A nanobody against an ABM domain-containing protein, one step at a time

The surface this nanobody covers runs from the end of a helix, through a proline-containing loop, onto neighbouring strands and the start of another helix, mixing hydrophobic and charged side chains. It belongs to the target, an ABM domain-containing protein from Pseudomonadota. Nothing here comes from the bench: the structures and the effects on binding are all computed predictions.

Target sequence: MPYVKIMATLLAKPGKAEELETLLFAMAPDCRMEPGNLRWDVWRDQAKADRYILDELYIDNAAAAAHRATPHFKNYLSRIHDLAERTAFVLDPVLVANKNG

Starting nanobody: QLQLVESGGGLVQAGGSLRLSCTASGSTFKMGWFRQGPGKEREFVAVITVATGSVYYVDSVKGRFTISRDNAKNTLYLQMNSLKSEDTAVYYCAAIDQSGYVLFAYWGKGTRVTVSS

Here is the predicted structure of the unmutated complex.
């Protein structure tokens, strides 16, 4: 089965970018320690400094679902909507060069 | 250069058990088992996060296979019980190194498991 990609956009609300970064940086180690997580990276839009992109990769859909059940995800969800406008995409591969890792 | 060496494969009757071993030459962030059956693509079997011992399995092996690790020996195990013919495959040890930035980049040569009826 192919890996599962999740990408999320986080546009920081006015005055909230520093707090948003702090939340994301604190969360990253916990996400990466999940056995089914393969990638959890934070990117910033070059053209819009208060827009962040999460680049996530999971071994399968069940691993992605397990991520959403973690205490660190629940904490993130409890805080994220006060900090940012969030949109998330669960993605299938269409053309991906390195499927196997 | 992290190196991984598997052992423990063999011929076993359906319903039987085998334990695979994989010794790593250096520190790892995650270690796992993948397998490739005849005419099939390589598929995920199980993974362990080294620091926490947390594990994750593909559904088809849950309850039958147990992944574990001896930290002192840098050795990963896969205990395979209640083996079925569909478990016949070459089993590969794979690792994500201590950096965590590169996906499973390190692979053993594999150990063959054949399950006969």

Residues are numbered sequentially along each chain, without an antibody scheme. At the start, the binder's Phe29, Val47, Thr49, Ala51 and Ser54 gather around target Arg32, Met33 and Pro35, while its Lys30 hydrogen bonds to the backbone there. Binder Tyr56 reaches from target Pro35 to Ala63, and binder Phe44 rests on target Ile59. The binder's Leu103 and Phe104 both cover target Leu38. Every mutation is made in the working design, meaning the best nanobody so far.

Step 1 changes Thr52 to Glu and Val55 to Ala, and the variant ranks worse. Glu52 lies against target Met33, which threonine only grazes, while position 55 stays at the fringe of target Pro35. Nearby, binder Thr49 gains contact with Pro35 but loses its hydrogen bond to the Met33 backbone, and binder Ala51 comes away from Met33. These mixed shifts do not identify a cause, and the starting design stays.

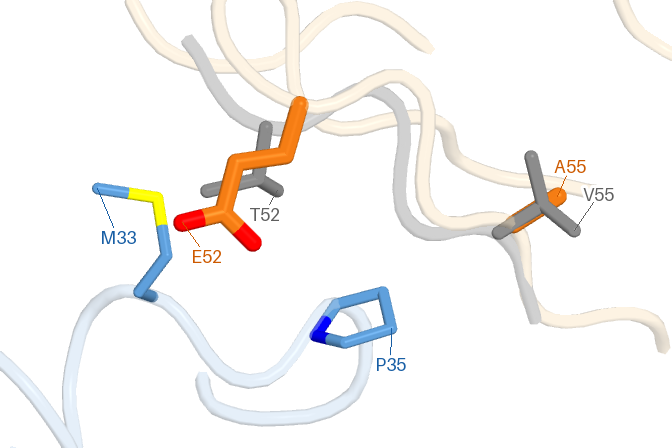
Thr52 to Glu and Val55 to Ala beside target Met33 and Pro35, with old side chains gray, new ones orange and target residues blue. Throughout, dashed lines are the polar contacts of just the one model drawn; the description keeps to bonds found in a majority of the models.

Step 2, Ala51 to Phe with Leu103 to Phe, is predicted to bind far worse. Ala51 normally meets target Met33, and Leu103 sits among target Tyr3, Leu38 and Leu57. The variant cannot be placed reliably on the target. One ring or both may be too bulky, and neither is kept.

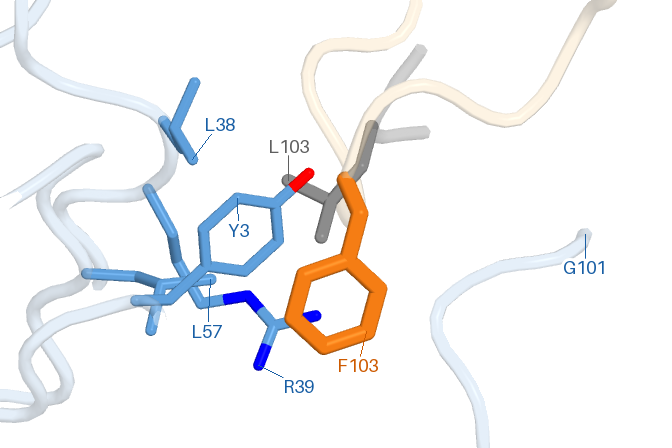
Leu103 to Phe with target Tyr3, Leu38, Arg39 and Leu57.

Step 3 combines Phe29 to Glu, Lys30 to Asn and Ala51 to Trp, with a large negative predicted effect. It removes the ring lying on target Arg32 and Met33, shortens the side chain that reaches the target backbone, and adds bulk beside Met33. No dependable binding mode emerges. Any of these changes could be responsible, and all are dropped.

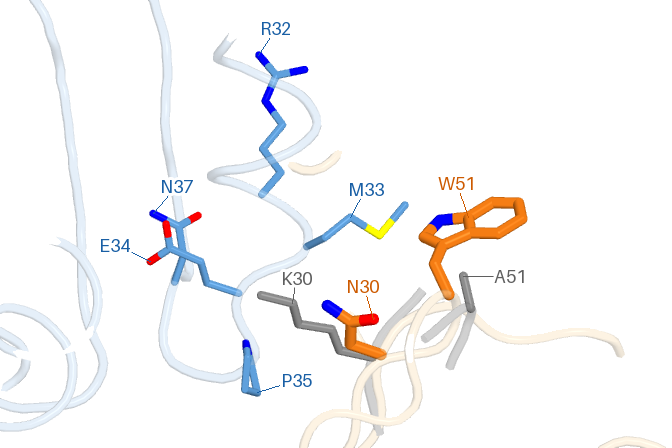
Lys30 to Asn and Ala51 to Trp, overlaid on the earlier design's pose, near target Arg32, Met33, Glu34 and Asn37.

Step 4 makes Ile96 to Leu, Leu103 to Gly and Phe104 to Tyr, and the result is inferior by the score. The original residues all touch target Leu38, Ile96 only lightly. Glycine removes a whole side chain from that cluster and tyrosine adds a polar hydroxyl. Either might hurt, but the new pose is too uncertain to tell. The working design is unchanged.

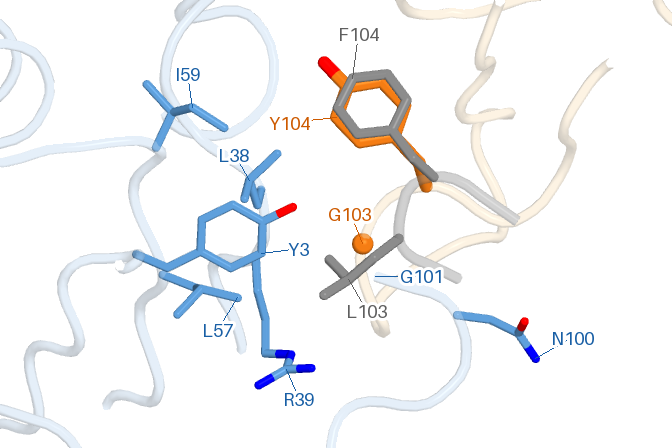
Leu103 to Gly and Phe104 to Tyr with target Tyr3, Leu38, Leu57 and Ile59.

Step 5 is Thr49 to Val alone, and it ranks better. Threonine touches target Met33 and hydrogen bonds to its backbone. Valine has nearly the same shape, with a methyl replacing the hydroxyl, so it gives up that bond and nestles against both Met33 and Pro35. Binder Ala51 loosens its contact with Met33. Apparently a nonpolar fit between methionine and proline is worth more here than a hydrogen bond whose partners must first shed water. Val49 joins the working design.

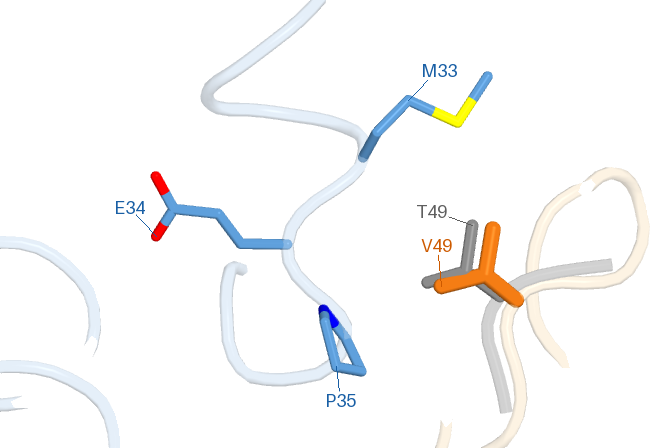
Thr49 to Val beside target Met33, Glu34 and Pro35.

Step 6, Lys30 to Asp, leaves the nanobody far less likely to bind, by the model. Lysine hydrogen bonds to the backbone of target Arg32, Glu34 and Asn37, where the helix turns into a loop. Backbone carbonyls there suit a long, positively charged donor. Aspartate is short, negative and unable to donate, which probably explains why the variant has no trustworthy placement. Lys30 stays.

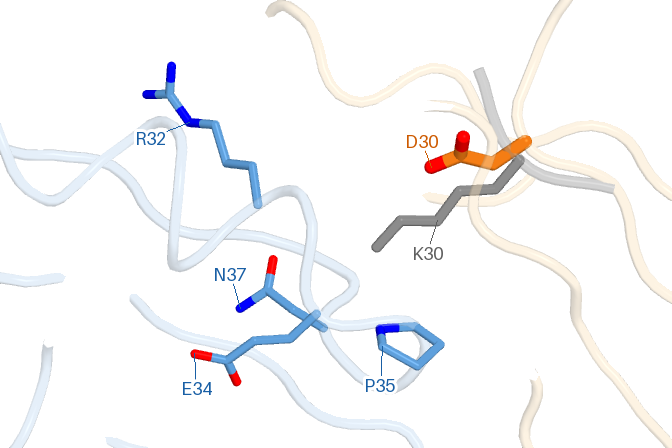
Lys30 to Asp, overlaid on the earlier design's pose, with target Arg32, Glu34, Pro35 and Asn37.

Step 7 changes Tyr101 to Trp and ranks about the same. The tyrosine only brushes target Arg39 and Asp41, whereas the larger indole reaches target Trp43. That new aromatic contact brings no clear predicted benefit, for reasons the contacts do not reveal, so Tyr101 is retained.

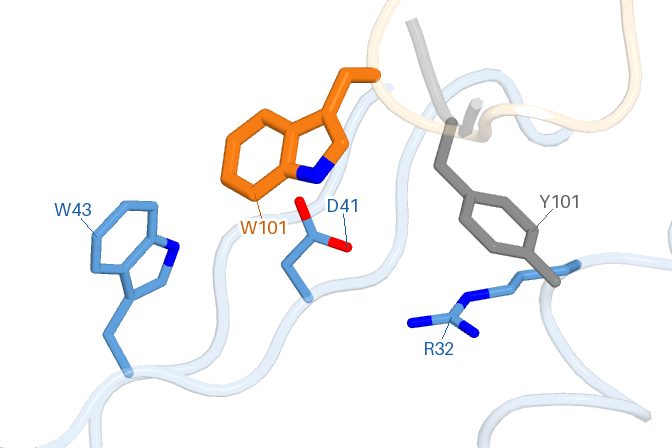
Tyr101 to Trp near target Arg32, Asp41 and Trp43.

Step 8 pairs Val55 to Thr with Asp97 to Gly, and the predicted effect is roughly neutral. Position 55 skims target Pro35 with either side chain, and position 97 has no lasting target contact before or after. Little change is what one would expect at such peripheral sites. Neither mutation is carried forward.

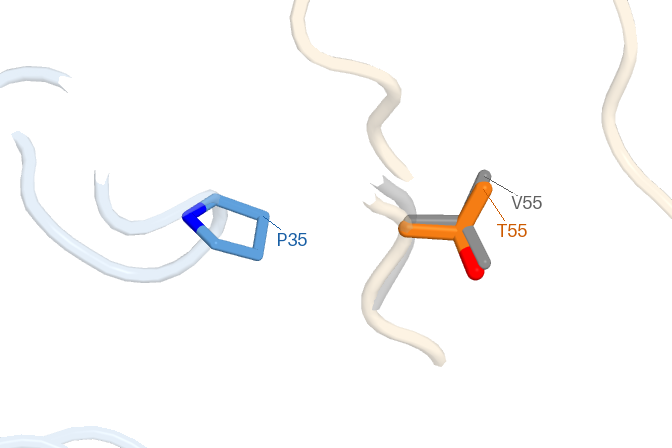
Val55 to Thr beside target Pro35.

In step 9, Phe104 to Met ranks far worse. The phenyl ring rests on target Leu38, and with methionine the model cannot settle on a complex. Both side chains are hydrophobic, so the site seems to need something more, perhaps the broad, rigid face of the ring. Phe104 remains.

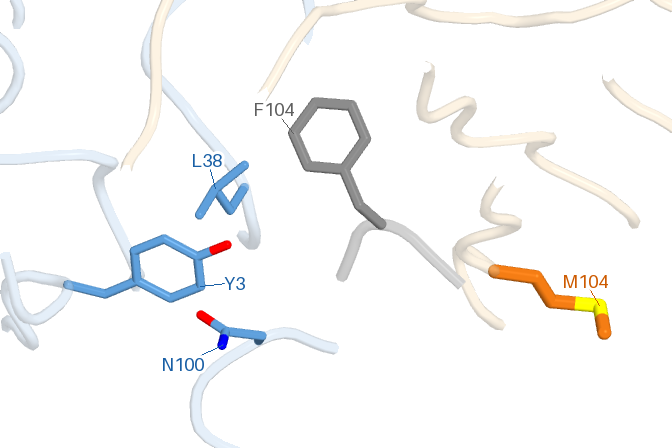
Phe104 to Met, overlaid on the earlier design's pose, with target Tyr3, Leu38 and Asn100.

Step 10 brings together Val47 to Trp, Tyr101 to Ser and Leu103 to Phe, and is far inferior by the score. Val47 sits against target Pro35, Tyr101 is marginal, and Leu103 contacts target Tyr3, Leu38, Leu57 and Gly101. The variant's position on the target is unresolved. Crowding by the larger rings is plausible, especially as Phe103 also appears in step 2, but it is never tested alone. The set is discarded.

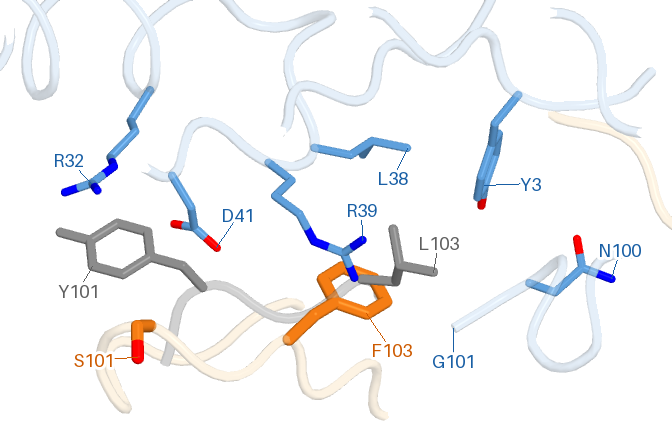
Leu103 to Phe and Tyr101 to Ser, overlaid on the earlier design's pose, with target Tyr3, Leu38, Arg39 and Asp41.

Step 11 changes Phe104 to Leu, which is predicted to bind far worse. Where phenylalanine presses on target Leu38, leucine makes only glancing contact with it and with target Tyr3. Together with the methionine result, this suggests that a smaller aliphatic side chain cannot cover the patch as the ring does. The working design keeps phenylalanine.

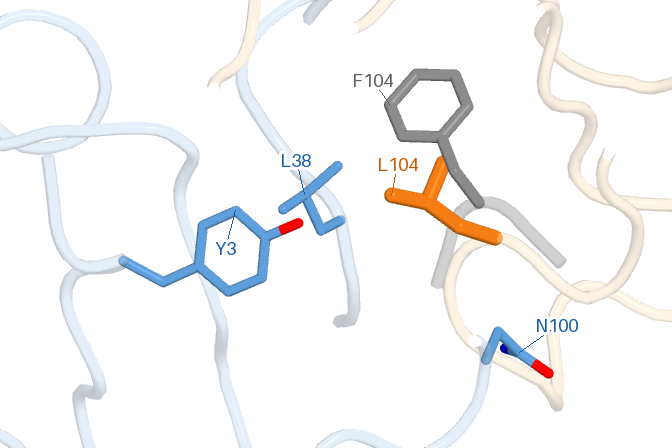
Phe104 to Leu beside target Tyr3, Leu38 and Asn100.

With Phe29 to Leu and Tyr101 to Glu, step 12 has a negative predicted effect. Leu29 fails to hold the contact that phenylalanine makes with target Arg32 and Met33, and Glu101 loses even the light touch on target Arg39 and Asp41. The missing ring at 29 looks the likelier cause, since it has more contact to lose, but that is an inference. Both mutations are set aside.

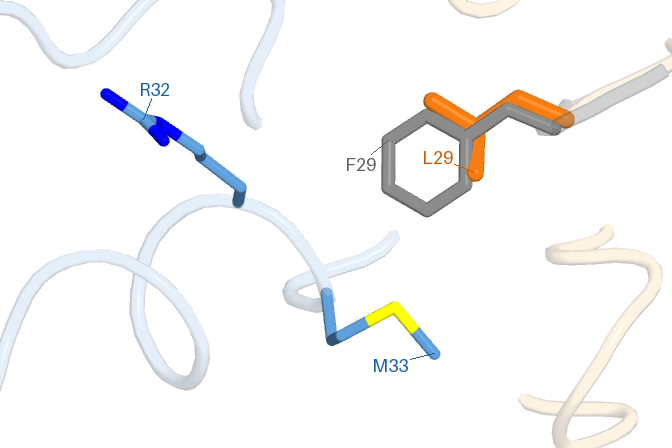
Phe29 to Leu with target Arg32 and Met33.

Step 13, Val55 to Met with Phe104 to Ser, ranks far worse. Val55 is only at the edge of target Pro35, while a small, polar serine replaces the ring covering target Leu38. No reliable pose results. The drop fits the other replacements of Phe104, although Met55 may contribute, and neither is adopted.

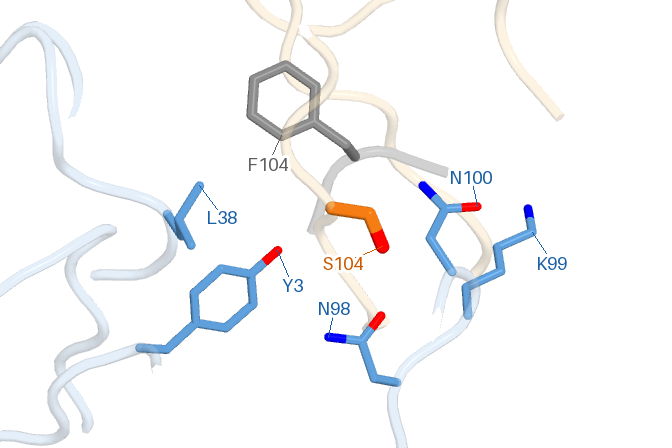
Phe104 to Ser near target Tyr3, Leu38, Lys99 and Asn100.

Step 14 changes Ala51 to Glu and Leu103 to Glu, and the variant is superior by the score. Glu51 lies along target Met33, which alanine by now hardly reaches. Glu103 gives up leucine's contacts with target Tyr3 and Gly101 but keeps those with Leu38 and Leu57. It adds a salt bridge to target Arg39 and a hydrogen bond to target Asn98, and its backbone hydrogen bonds to that of Leu38. Glutamate may suit this spot because its methylenes cover the leucines while its carboxylate reaches polar neighbours. The two mutations cannot be credited separately, and both enter the working design.

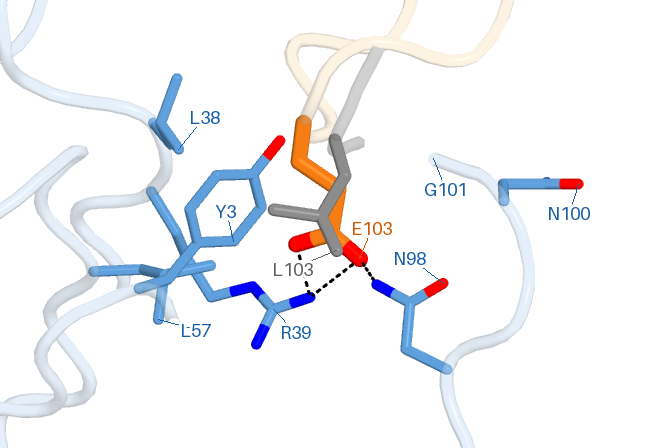
Leu103 to Glu among target Tyr3, Leu38, Arg39, Leu57 and Asn98.

Step 15 makes Val49 to Met and Tyr56 to Asp, and by the model this variant is far less likely to bind. Tyr56 spreads over target Pro35, Ile59, Asp60, Ala62 and Ala63, hydrogen bonding to Asp60 and the Ala63 backbone. Aspartate removes that ring and would put a negative charge near Asp60, while methionine may overfill valine's place by target Met33 and Pro35. With no credible pose, either explanation remains possible. Val49 and Tyr56 stay.

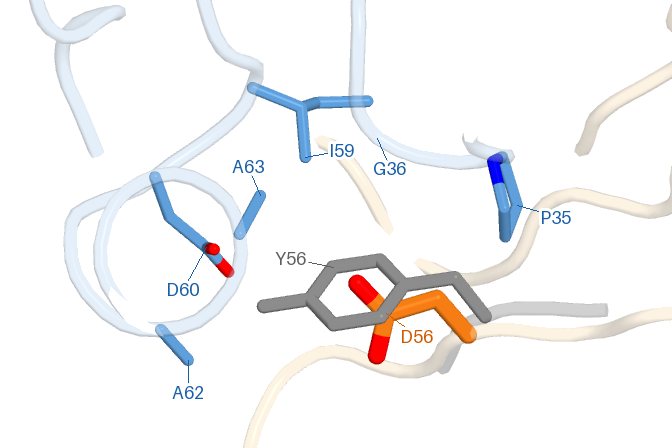
Tyr56 to Asp with target Pro35, Ile59, Asp60 and Ala63.

Step 16 combines Gly100 to Ser, Val102 to Ser and Ala105 to Asp, and is predicted to bind better. Position 100 has no stable target contact either way. Ser102 leans on target Arg39, where valine only grazes target Leu38, and Asp105 forms a salt bridge with target Lys99, where alanine has no steady partner. Binder Tyr56 loses its contact with target Ala62. The new charge pair is a plausible source of the gain, though no variant isolates it. All three mutations are kept.

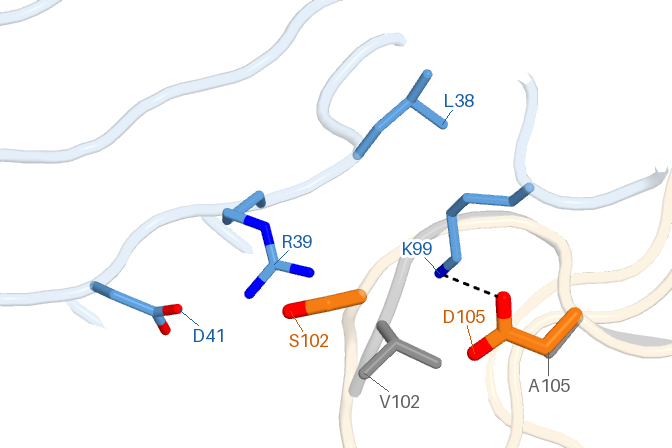
Val102 to Ser and Ala105 to Asp with target Leu38, Arg39, Asp41 and Lys99.

The best design overall carries Thr49 to Val, Ala51 to Glu, Gly100 to Ser, Val102 to Ser, Leu103 to Glu and Ala105 to Asp. It ranks far better than the start, and its interface is predicted with confidence.

Final nanobody: QLQLVESGGGLVQAGGSLRLSCTASGSTFKMGWFRQGPGKEREFVAVIVVETGSVYYVDSVKGRFTISRDNAKNTLYLQMNSLKSEDTAVYYCAAIDQSSYSEFDYWGKGTRVTVSS

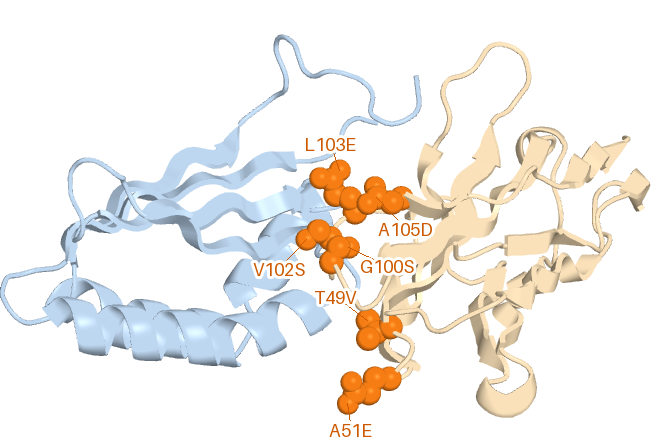
The whole final complex, with the target pale blue, the binder pale orange and side chains that differ from the start as orange spheres.

Around the target's helix end and loop, the predictions favor a close, mostly nonpolar fit: binder Phe29 on target Arg32 and Met33, and compact valines at binder positions 47 and 49 against target Pro35. They also favor a long, positive donor at binder position 30 for the loop backbone. Binder Tyr56 supplies both a ring and hydrogen bonds around target Asp60, next to binder Phe44, which touches target Ile59 but is never varied.

Over target Leu38, the predictions favor phenylalanine at binder position 104, flanked by acids. In the final complex, binder Glu103 pairs with target Arg39 and Lys99, and binder Asp105 also pairs with Lys99. These arrive together with binder Glu51 on target Met33 and binder Ser102 on target Arg39, so individual contributions are unknown. The clearest things to avoid in the binder are an acid at 30 and an aliphatic replacement at 104. On the weaker evidence of combined mutations, the predictions also disfavor large rings at 47, 51 or 103 and the loss of the rings at 29 or 56.